Fitting a minibinder to a DUF3572 protein

The surface this binder covered was a mostly helical face of a DUF3572 domain-containing protein from Rhodobacterales. Small side chains and leucines made up much of it, with polar residues at one end and an acidic loop at the other. The binder was a 71-residue miniprotein with two helices.

Target sequence: MMNEATAQTIALNVLTWLAGDDDLFAIFMGSSGMSAQELAQRAGEAEVLAAVLDFVTMDDAWVLRWAEETGGAPTAPMEARMALPGGAQVNWT

Starting binder: EEEEEAKEEFLKLLKEAIERIYKRYMREYAENEGMSEEERERAMSRLMRQLAEAQEWLEELLEKRKKRKKQ

In silico complex, binder last:
């Protein structure tokens, strides 16, 4: 199982990648209800990082884009989500 | 114009946040007495590389937006 610190760095990588896509970033802000300033201020919080991972894992195409563009493993965002608070209840239902 | 300025502000704040967060992780590893010196060095090297890569990416995003404004 991935440790929490590693999971947080993966989530930060996803957030950083997301910031480079204006359309996708706007969708994330709308779904999360957070402003850009709030996201930047709270980016170190596990709750915010979990929300980033929840968002990107909603669509396999987004995960695959992230993996290809950053060089990360396609399984990493879901593994990271499972290592953060609330991860055990996220998928499958 | 407001969307562009807000996005630029976010990128600047995110650059600062990323540096602060990674530096916090580095401090935690430096203070972890249960970790061998070799394990600590590998973790520190990884974190330093990840920070540098994130900063570089965010700088590129900021430069691309500045070019769009200037034409």

All structures and binding outcomes here were predicted by computer, and none was measured. A script chose the edits, applying each set to the current lead, the best design up to that point.

At the start, the binder's first helix lay across the target, with Phe10 and Ile21 on nonpolar patches and Tyr25 at the polar end. Its second helix rested Trp57 and Leu58 on the target's Thr16. The binder's Lys7, Arg65 and Arg68 formed salt bridges with the target's Asp22.

The first trial combined Y25L, L58I and R65F, and the variant was predicted to bind far less strongly than the starting design. It had no reliable placement on the target, so its new contacts were unknown. Leucine could not repeat the hydrogen bond from the binder's Tyr25 to the target's Gln8, and phenylalanine could not pair with the target's Asp22. Either loss, or the reshaped side chain beside the target's Thr16, might have mattered.

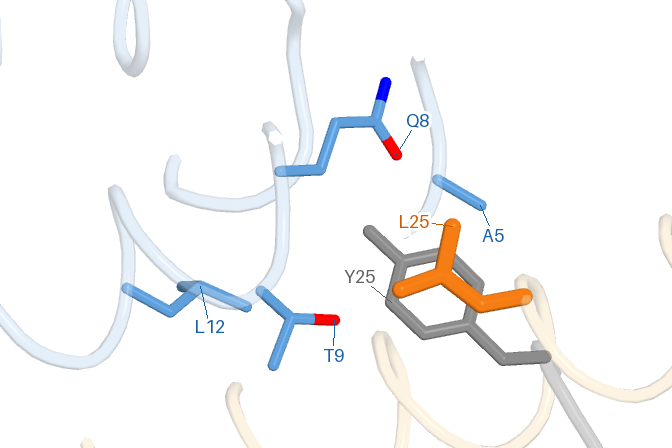
Y25L near the target's Ala5, Gln8, Thr9 and Leu12, with the old side chain in gray, the new one in orange and target residues in blue. Here and below, any dashes link polar atoms that lie close in one sampled model; the text follows the consensus of the predictions, so the two can differ.

Under L14F, the modelled interface became stronger. The binder's Leu14, in the first helix, had only grazed the target, whereas phenylalanine packed against the target's Leu12, Leu15, Thr16 and Ala43. The larger ring probably filled a hydrophobic space that leucine had left partly empty. Elsewhere, the binder's Trp57 reached the target's Gly20, while its Tyr22 lost touch with the target's Thr9. This variant became the current lead.

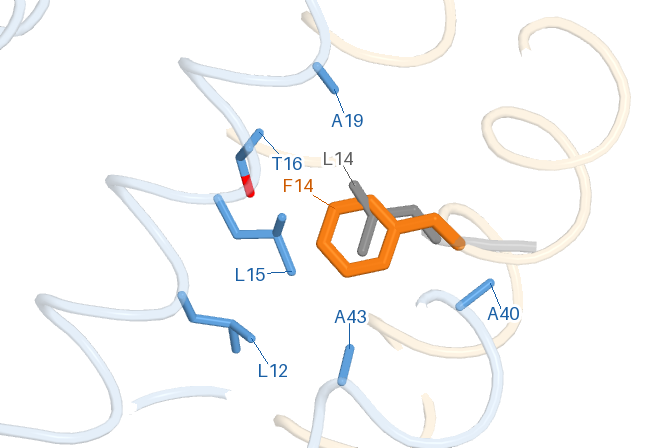
L14F among the target's Leu12, Leu15, Thr16, Ala19, Ala40 and Ala43.

For K7M, K15R and M44I together, predicted binding was much lower, and no convincing complex emerged. The binder's Lys15 and Met44 had made no lasting target contacts. Its Lys7, however, had formed a salt bridge with the target's Asp22 and a hydrogen bond to the backbone of the target's Ala19, making K7M the natural suspect.

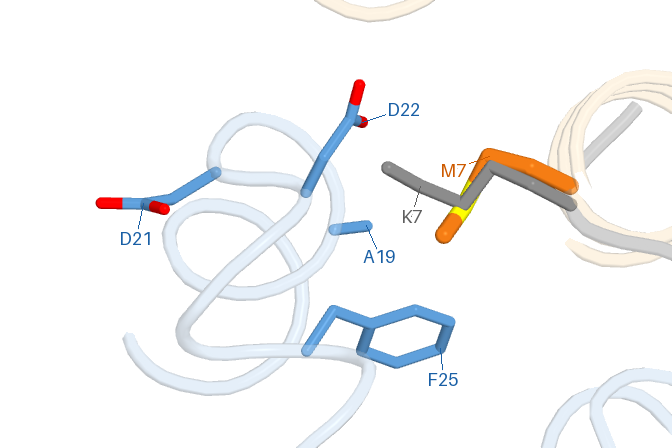
K7M beside the target's Ala19, Asp21, Asp22 and Phe25.

Tested alone, K7M came out far behind the current lead in the prediction. Methionine still packed against the target's Ala19 and Phe25, as lysine had, but the salt bridge and hydrogen bond were gone. The binder's Ile18 and Trp57 also lost some packing. A greasy chain was evidently not enough here: lysine's charged tip seemed to anchor the helix to the acidic loop.

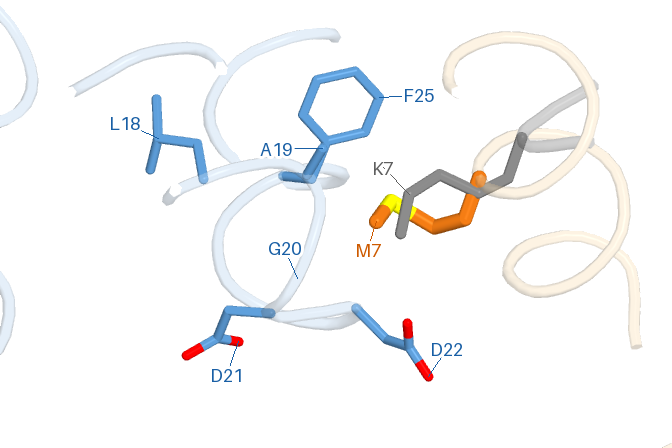
K7M with the target's Leu18 through Asp22 and Phe25.

The variant with I21V, Y25F and Q50K was expected to bind far more weakly than the current lead, and its position on the target was uncertain. Valine shortened a binder side chain that had fitted against the target's Leu12, Ala43 and Gly44. Phenylalanine lacked the hydroxyl that had bonded to the target's Gln8, and lysine added charge near the target's Thr9. Their effects could not be separated.

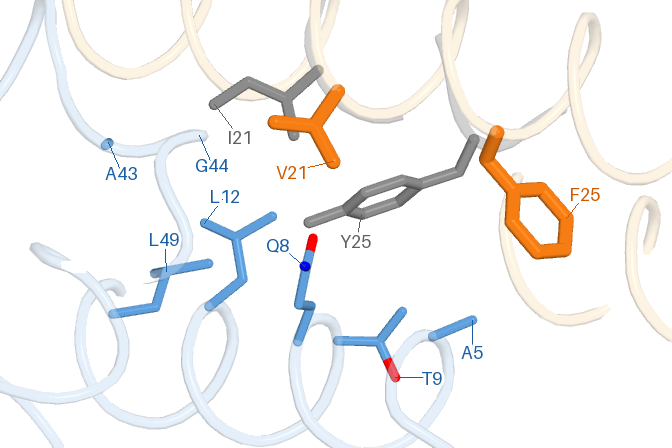
I21V and Y25F, overlaid on the earlier pose, near the target's Gln8, Thr9, Leu12, Ala43 and Gly44.

With L13I, I21F and L61M, the computed interface became much weaker, again without a dependable pose. The binder's Leu13 had lain against the target's Gln37 and Ala40, and its Leu61 against the target's Ala19 and Gly20. All the replacements were hydrophobic, which suggested a problem of shape. A ring in place of the binder's Ile21 may have been too bulky.

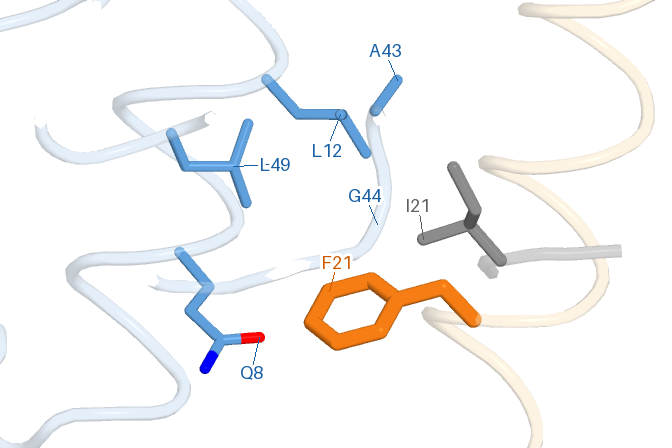
I21F, overlaid on the earlier pose, near the target's Leu12, Ala43 and Gly44.

For A6L, L61F and R65H, modelled binding fell steeply, and the binder found no clear seat. Its Ala6 had only brushed the target's Ala36, and by now its Arg65 only brushed the target's Asp22. Extra bulk at binder position 6 or 61 could have held the helices away from the surface, though this remained a guess.

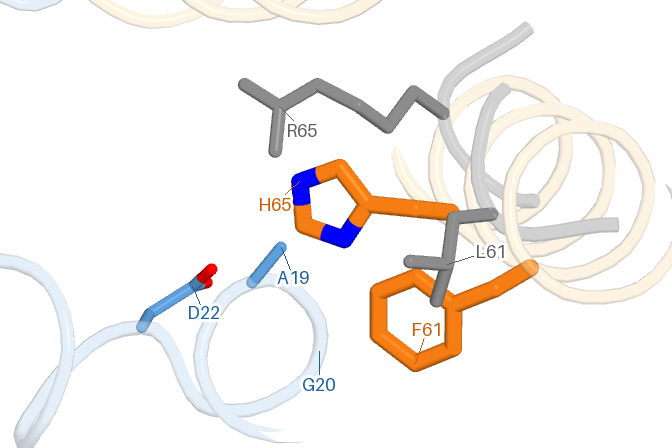
L61F and R65H, overlaid on the earlier pose, near the target's Ala19, Gly20 and Asp22.

K64R came out about level with the current lead in predicted binding, and was not kept. Neither lysine nor arginine at this spot on the binder's second helix held a contact with the target, and the swap preserved the charge.

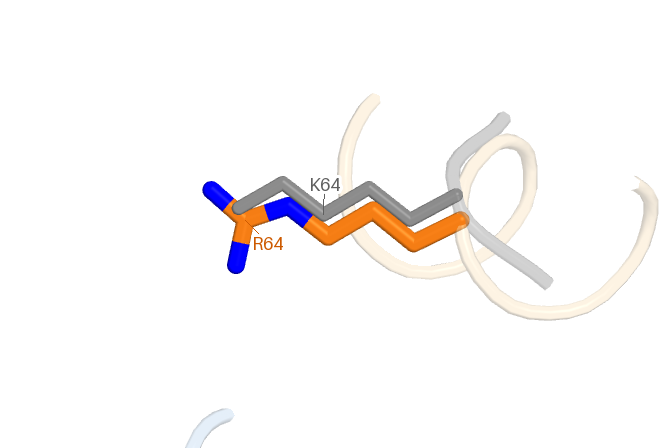
K64R, with no target residue close enough to draw.

The variant carrying K7M, K12L, I21V and Y22F was predicted to bind far less strongly, with no trustworthy pose. The binder's Lys12 had been clear of the target, while its Ile21 and Tyr22 had both touched the target's Leu12. Since K7M had caused a large drop alone, the trial said little about the other edits.

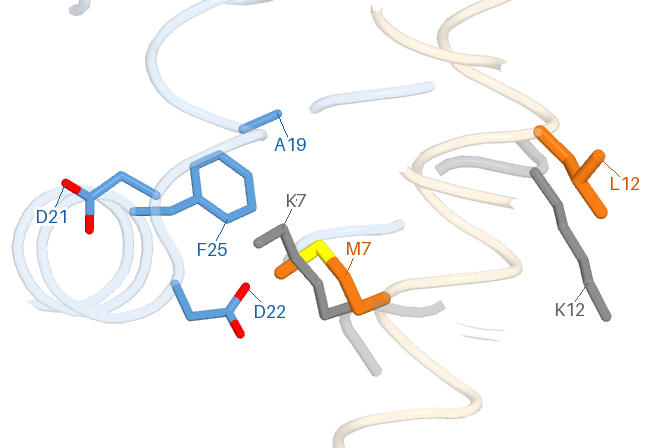
K7M and K12L, shown with the target's Ala19, Asp21, Asp22 and Phe25.

Under K7N, L61N and R65Y, the modelled interface weakened sharply and the placement was again unreliable. These edits removed positive charges near the target's Asp22 and put a polar amide where leucine had covered the target's Ala19 and Gly20. Asparagine, short and neutral, probably could not stand in for the binder's Lys7.

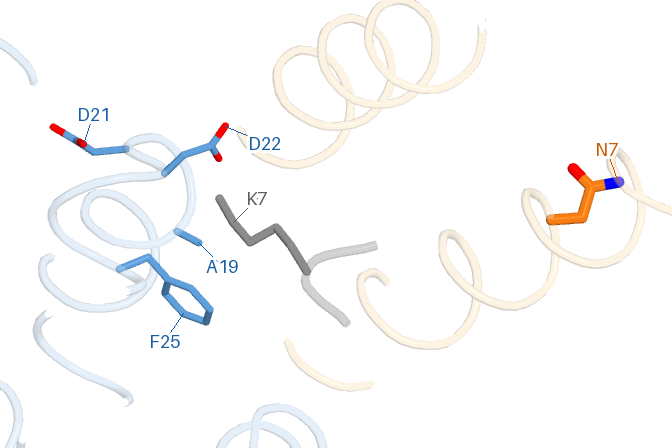
K7N, overlaid on the earlier pose, near the target's Ala19, Asp21, Asp22 and Phe25.

For Y25L, A52K and K64R, predicted binding was higher, and all three were carried forward. The binder's Leu25 gave up tyrosine's hydrogen bond but packed against the target's Ala5, Gln8 and Thr9. The binder's Arg24 now bonded to that Gln8 and its Tyr29 to the target's Thr6, although its Ile18 slipped off the target's Leu12.

Neither Lys52 nor Arg64 of the binder made a steady target contact. The smaller leucine may have let its neighbours settle closer, but no variant isolated it. Its presence in the first trial's large drop showed how much an edit's company could matter.

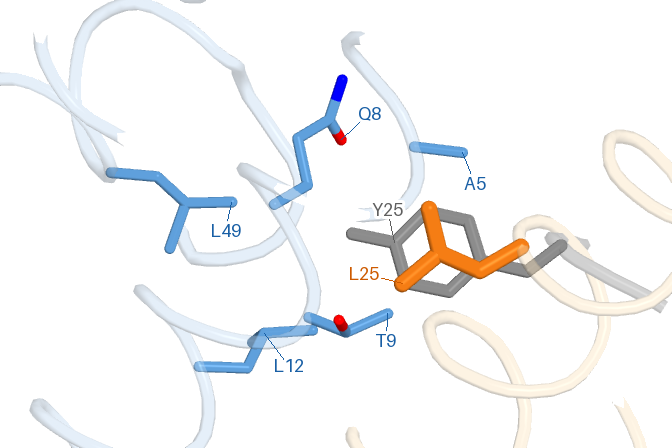
Y25L beside the target's Ala5, Gln8, Thr9 and Leu12.

K7T, Y22I, A54Q and W57L together came out behind the current lead in the prediction. The binder's Thr7 kept a hydrogen bond to the target's Asp22 but could not form a salt bridge. Its Ile22 scarcely reached the target's Leu12, and its Leu57 lost tryptophan's hydrogen bond to the backbone of the target's Thr16, along with the packing on Gly20. The binder's Gln54 added hydrogen bonds to the target's Leu12 backbone and Thr16, apparently too little to compensate.

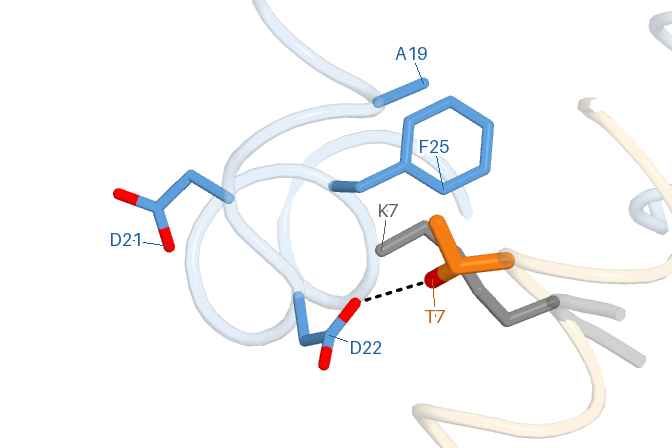
K7T beside the target's Ala19, Asp21, Asp22 and Phe25.

The variant with E9M, F10L and L25D was expected to bind much less strongly, and it had no well-defined pose. The binder's Glu9 had hydrogen-bonded to the target's Gln37, and its Phe10 had nestled among the target's Leu15, Phe25, Ala36, Leu39 and Ala40. Losing that bond, shrinking that ring, or placing a charge against the target's Ala5 could each have contributed.

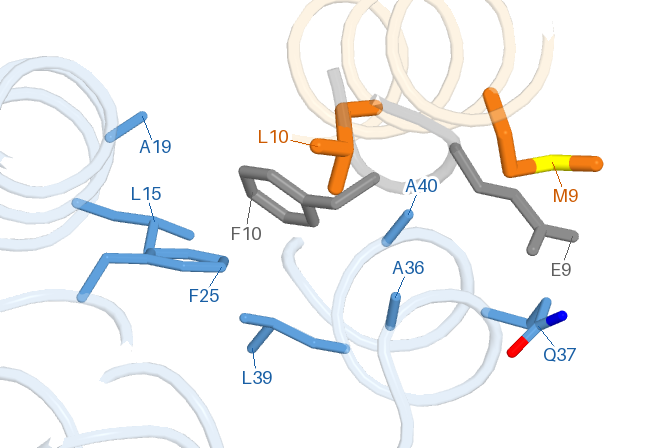
F10L and E9M, overlaid on the earlier pose, near the target's Leu15, Phe25, Ala36, Gln37, Leu39 and Ala40.

Under L13I, A54I, L58I and R68E, the computed interface became stronger, giving a new current lead. The binder's Ile54 packed against the target's Leu12 and Thr16, where alanine had hardly reached, while its Ile58 drew back from that Thr16. Its Ile13 kept leucine's contacts, and its Glu68 stayed clear of the target, giving up only a glancing touch on Asp22. The binder's Lys7 also moved its backbone hydrogen bond from the target's Ala19 to Asp21. The added packing at binder position 54 was a plausible source of the gain, but was never tested alone.

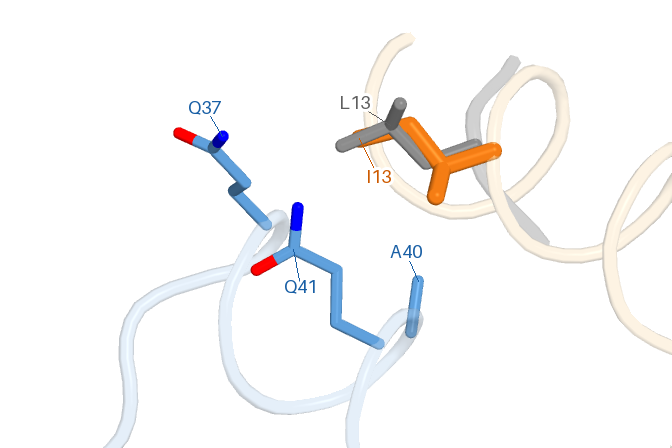
L13I beside the target's Gln37, Ala40 and Gln41.

For E1N, Y22F and K70A, predicted binding rose again, and these edits were kept. The binder's Phe22 packed against the target's Thr9 and Leu12 just as tyrosine had, so the hydroxyl appeared dispensable. The other edits, near the binder's ends, made no steady target contacts. The contacts did not explain this improvement.

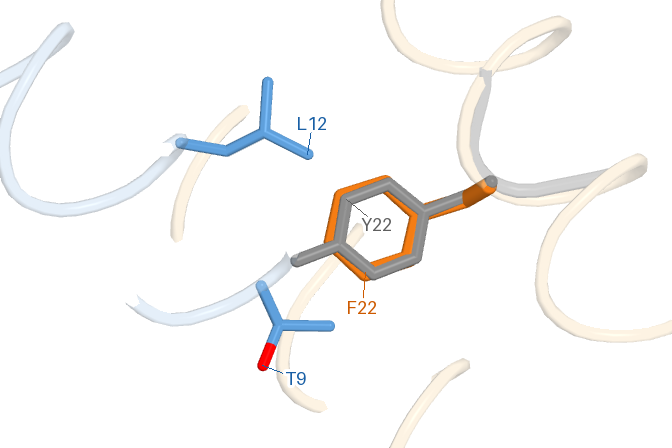
Y22F beside the target's Thr9 and Leu12.

E3D, F14S and E28T came out far behind the current lead in modelled binding, with no credible placement. The binder's Glu3 had rested on the target's Ala26, and its Glu28 had skimmed the target's Ala5. The likeliest cause was the small, polar serine, which would leave empty the space beside the target's Leu12, Leu15 and Ala43.

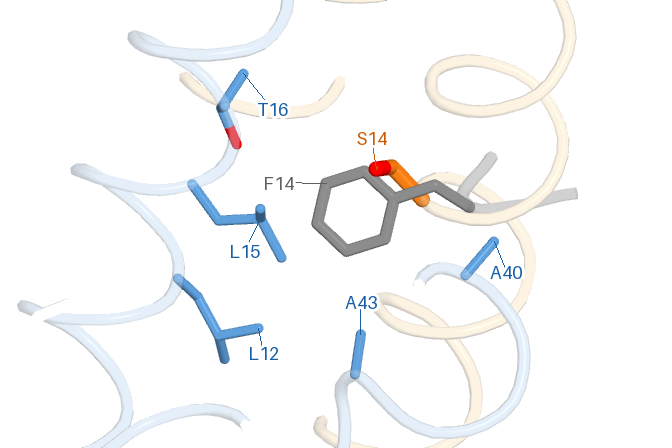
F14S, overlaid on the earlier pose, among the target's Leu12, Leu15, Thr16, Ala40 and Ala43.

The variant with F14G, L25K and L61F was predicted to bind far more weakly, and it too lacked a reliable pose. Glycine removed the same ring and tends to loosen helices. Lysine brought charge to the packing against the target's Ala5 and Gln8, and phenylalanine added bulk over the target's Gly20. Any of these could have hurt.

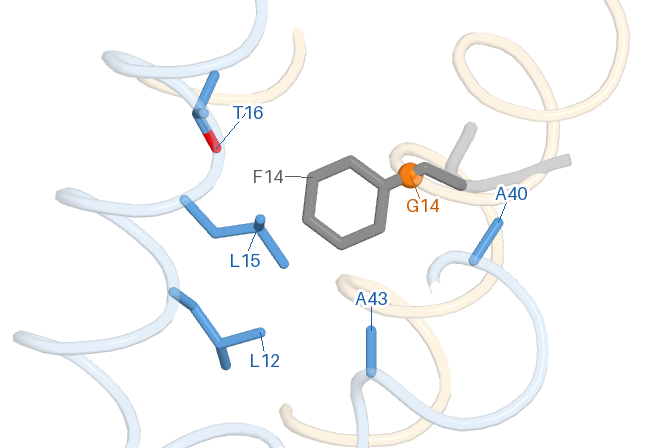
F14G, overlaid on the earlier pose, among the target's Leu12, Leu15, Thr16, Ala40 and Ala43.

The best design overall carried E1N, L13I, L14F, Y22F, Y25L, A52K, A54I, L58I, K64R, R68E and K70A. It was predicted to bind far better than the starting design, with a confidently modelled interface.

Final binder: NEEEEAKEEFLKIFKEAIERIFKRLMREYAENEGMSEEERERAMSRLMRQLKEIQEWIEELLERRKKEKAQ

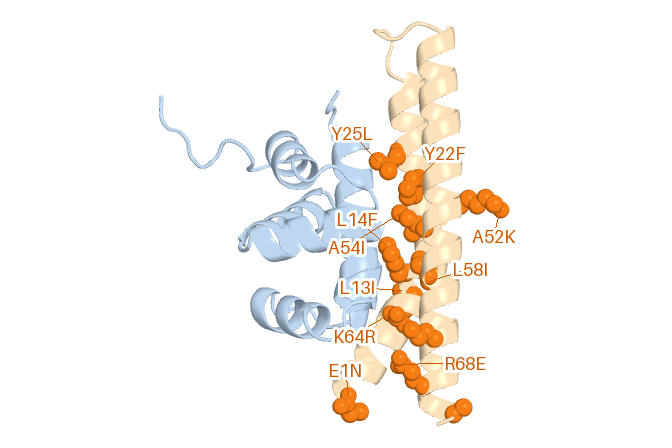
The final complex, with the target in pale blue, the binder in pale orange and side chains that differ from the start as orange spheres.

For this target, the predictions favored a hydrophobic helix face held by polar contacts at both ends. The clearest evidence, from single edits, supported phenylalanine at binder position 14, against the target's Leu12, Leu15 and Ala43, and lysine at binder position 7, beside the target's Asp21 and Asp22. Less directly, they favored the binder's Phe10 near the target's Phe25 and Leu39, its Ile21, Phe22 and Ile54 around the target's Leu12, and its Trp57 over the target's Thr16. At the polar end, they favored leucine at binder position 25, flanked by Arg24 and Tyr29 bonding to the target's Gln8 and Thr6.

The clearest thing to avoid was trading the binder's Lys7 for a purely hydrophobic side chain. Shrinking the binder's rings at 10, 14 or 57, resizing its Ile21, charging position 25, and replacing its Leu61 or Arg65 also accompanied weaker predicted binding, though always alongside other edits.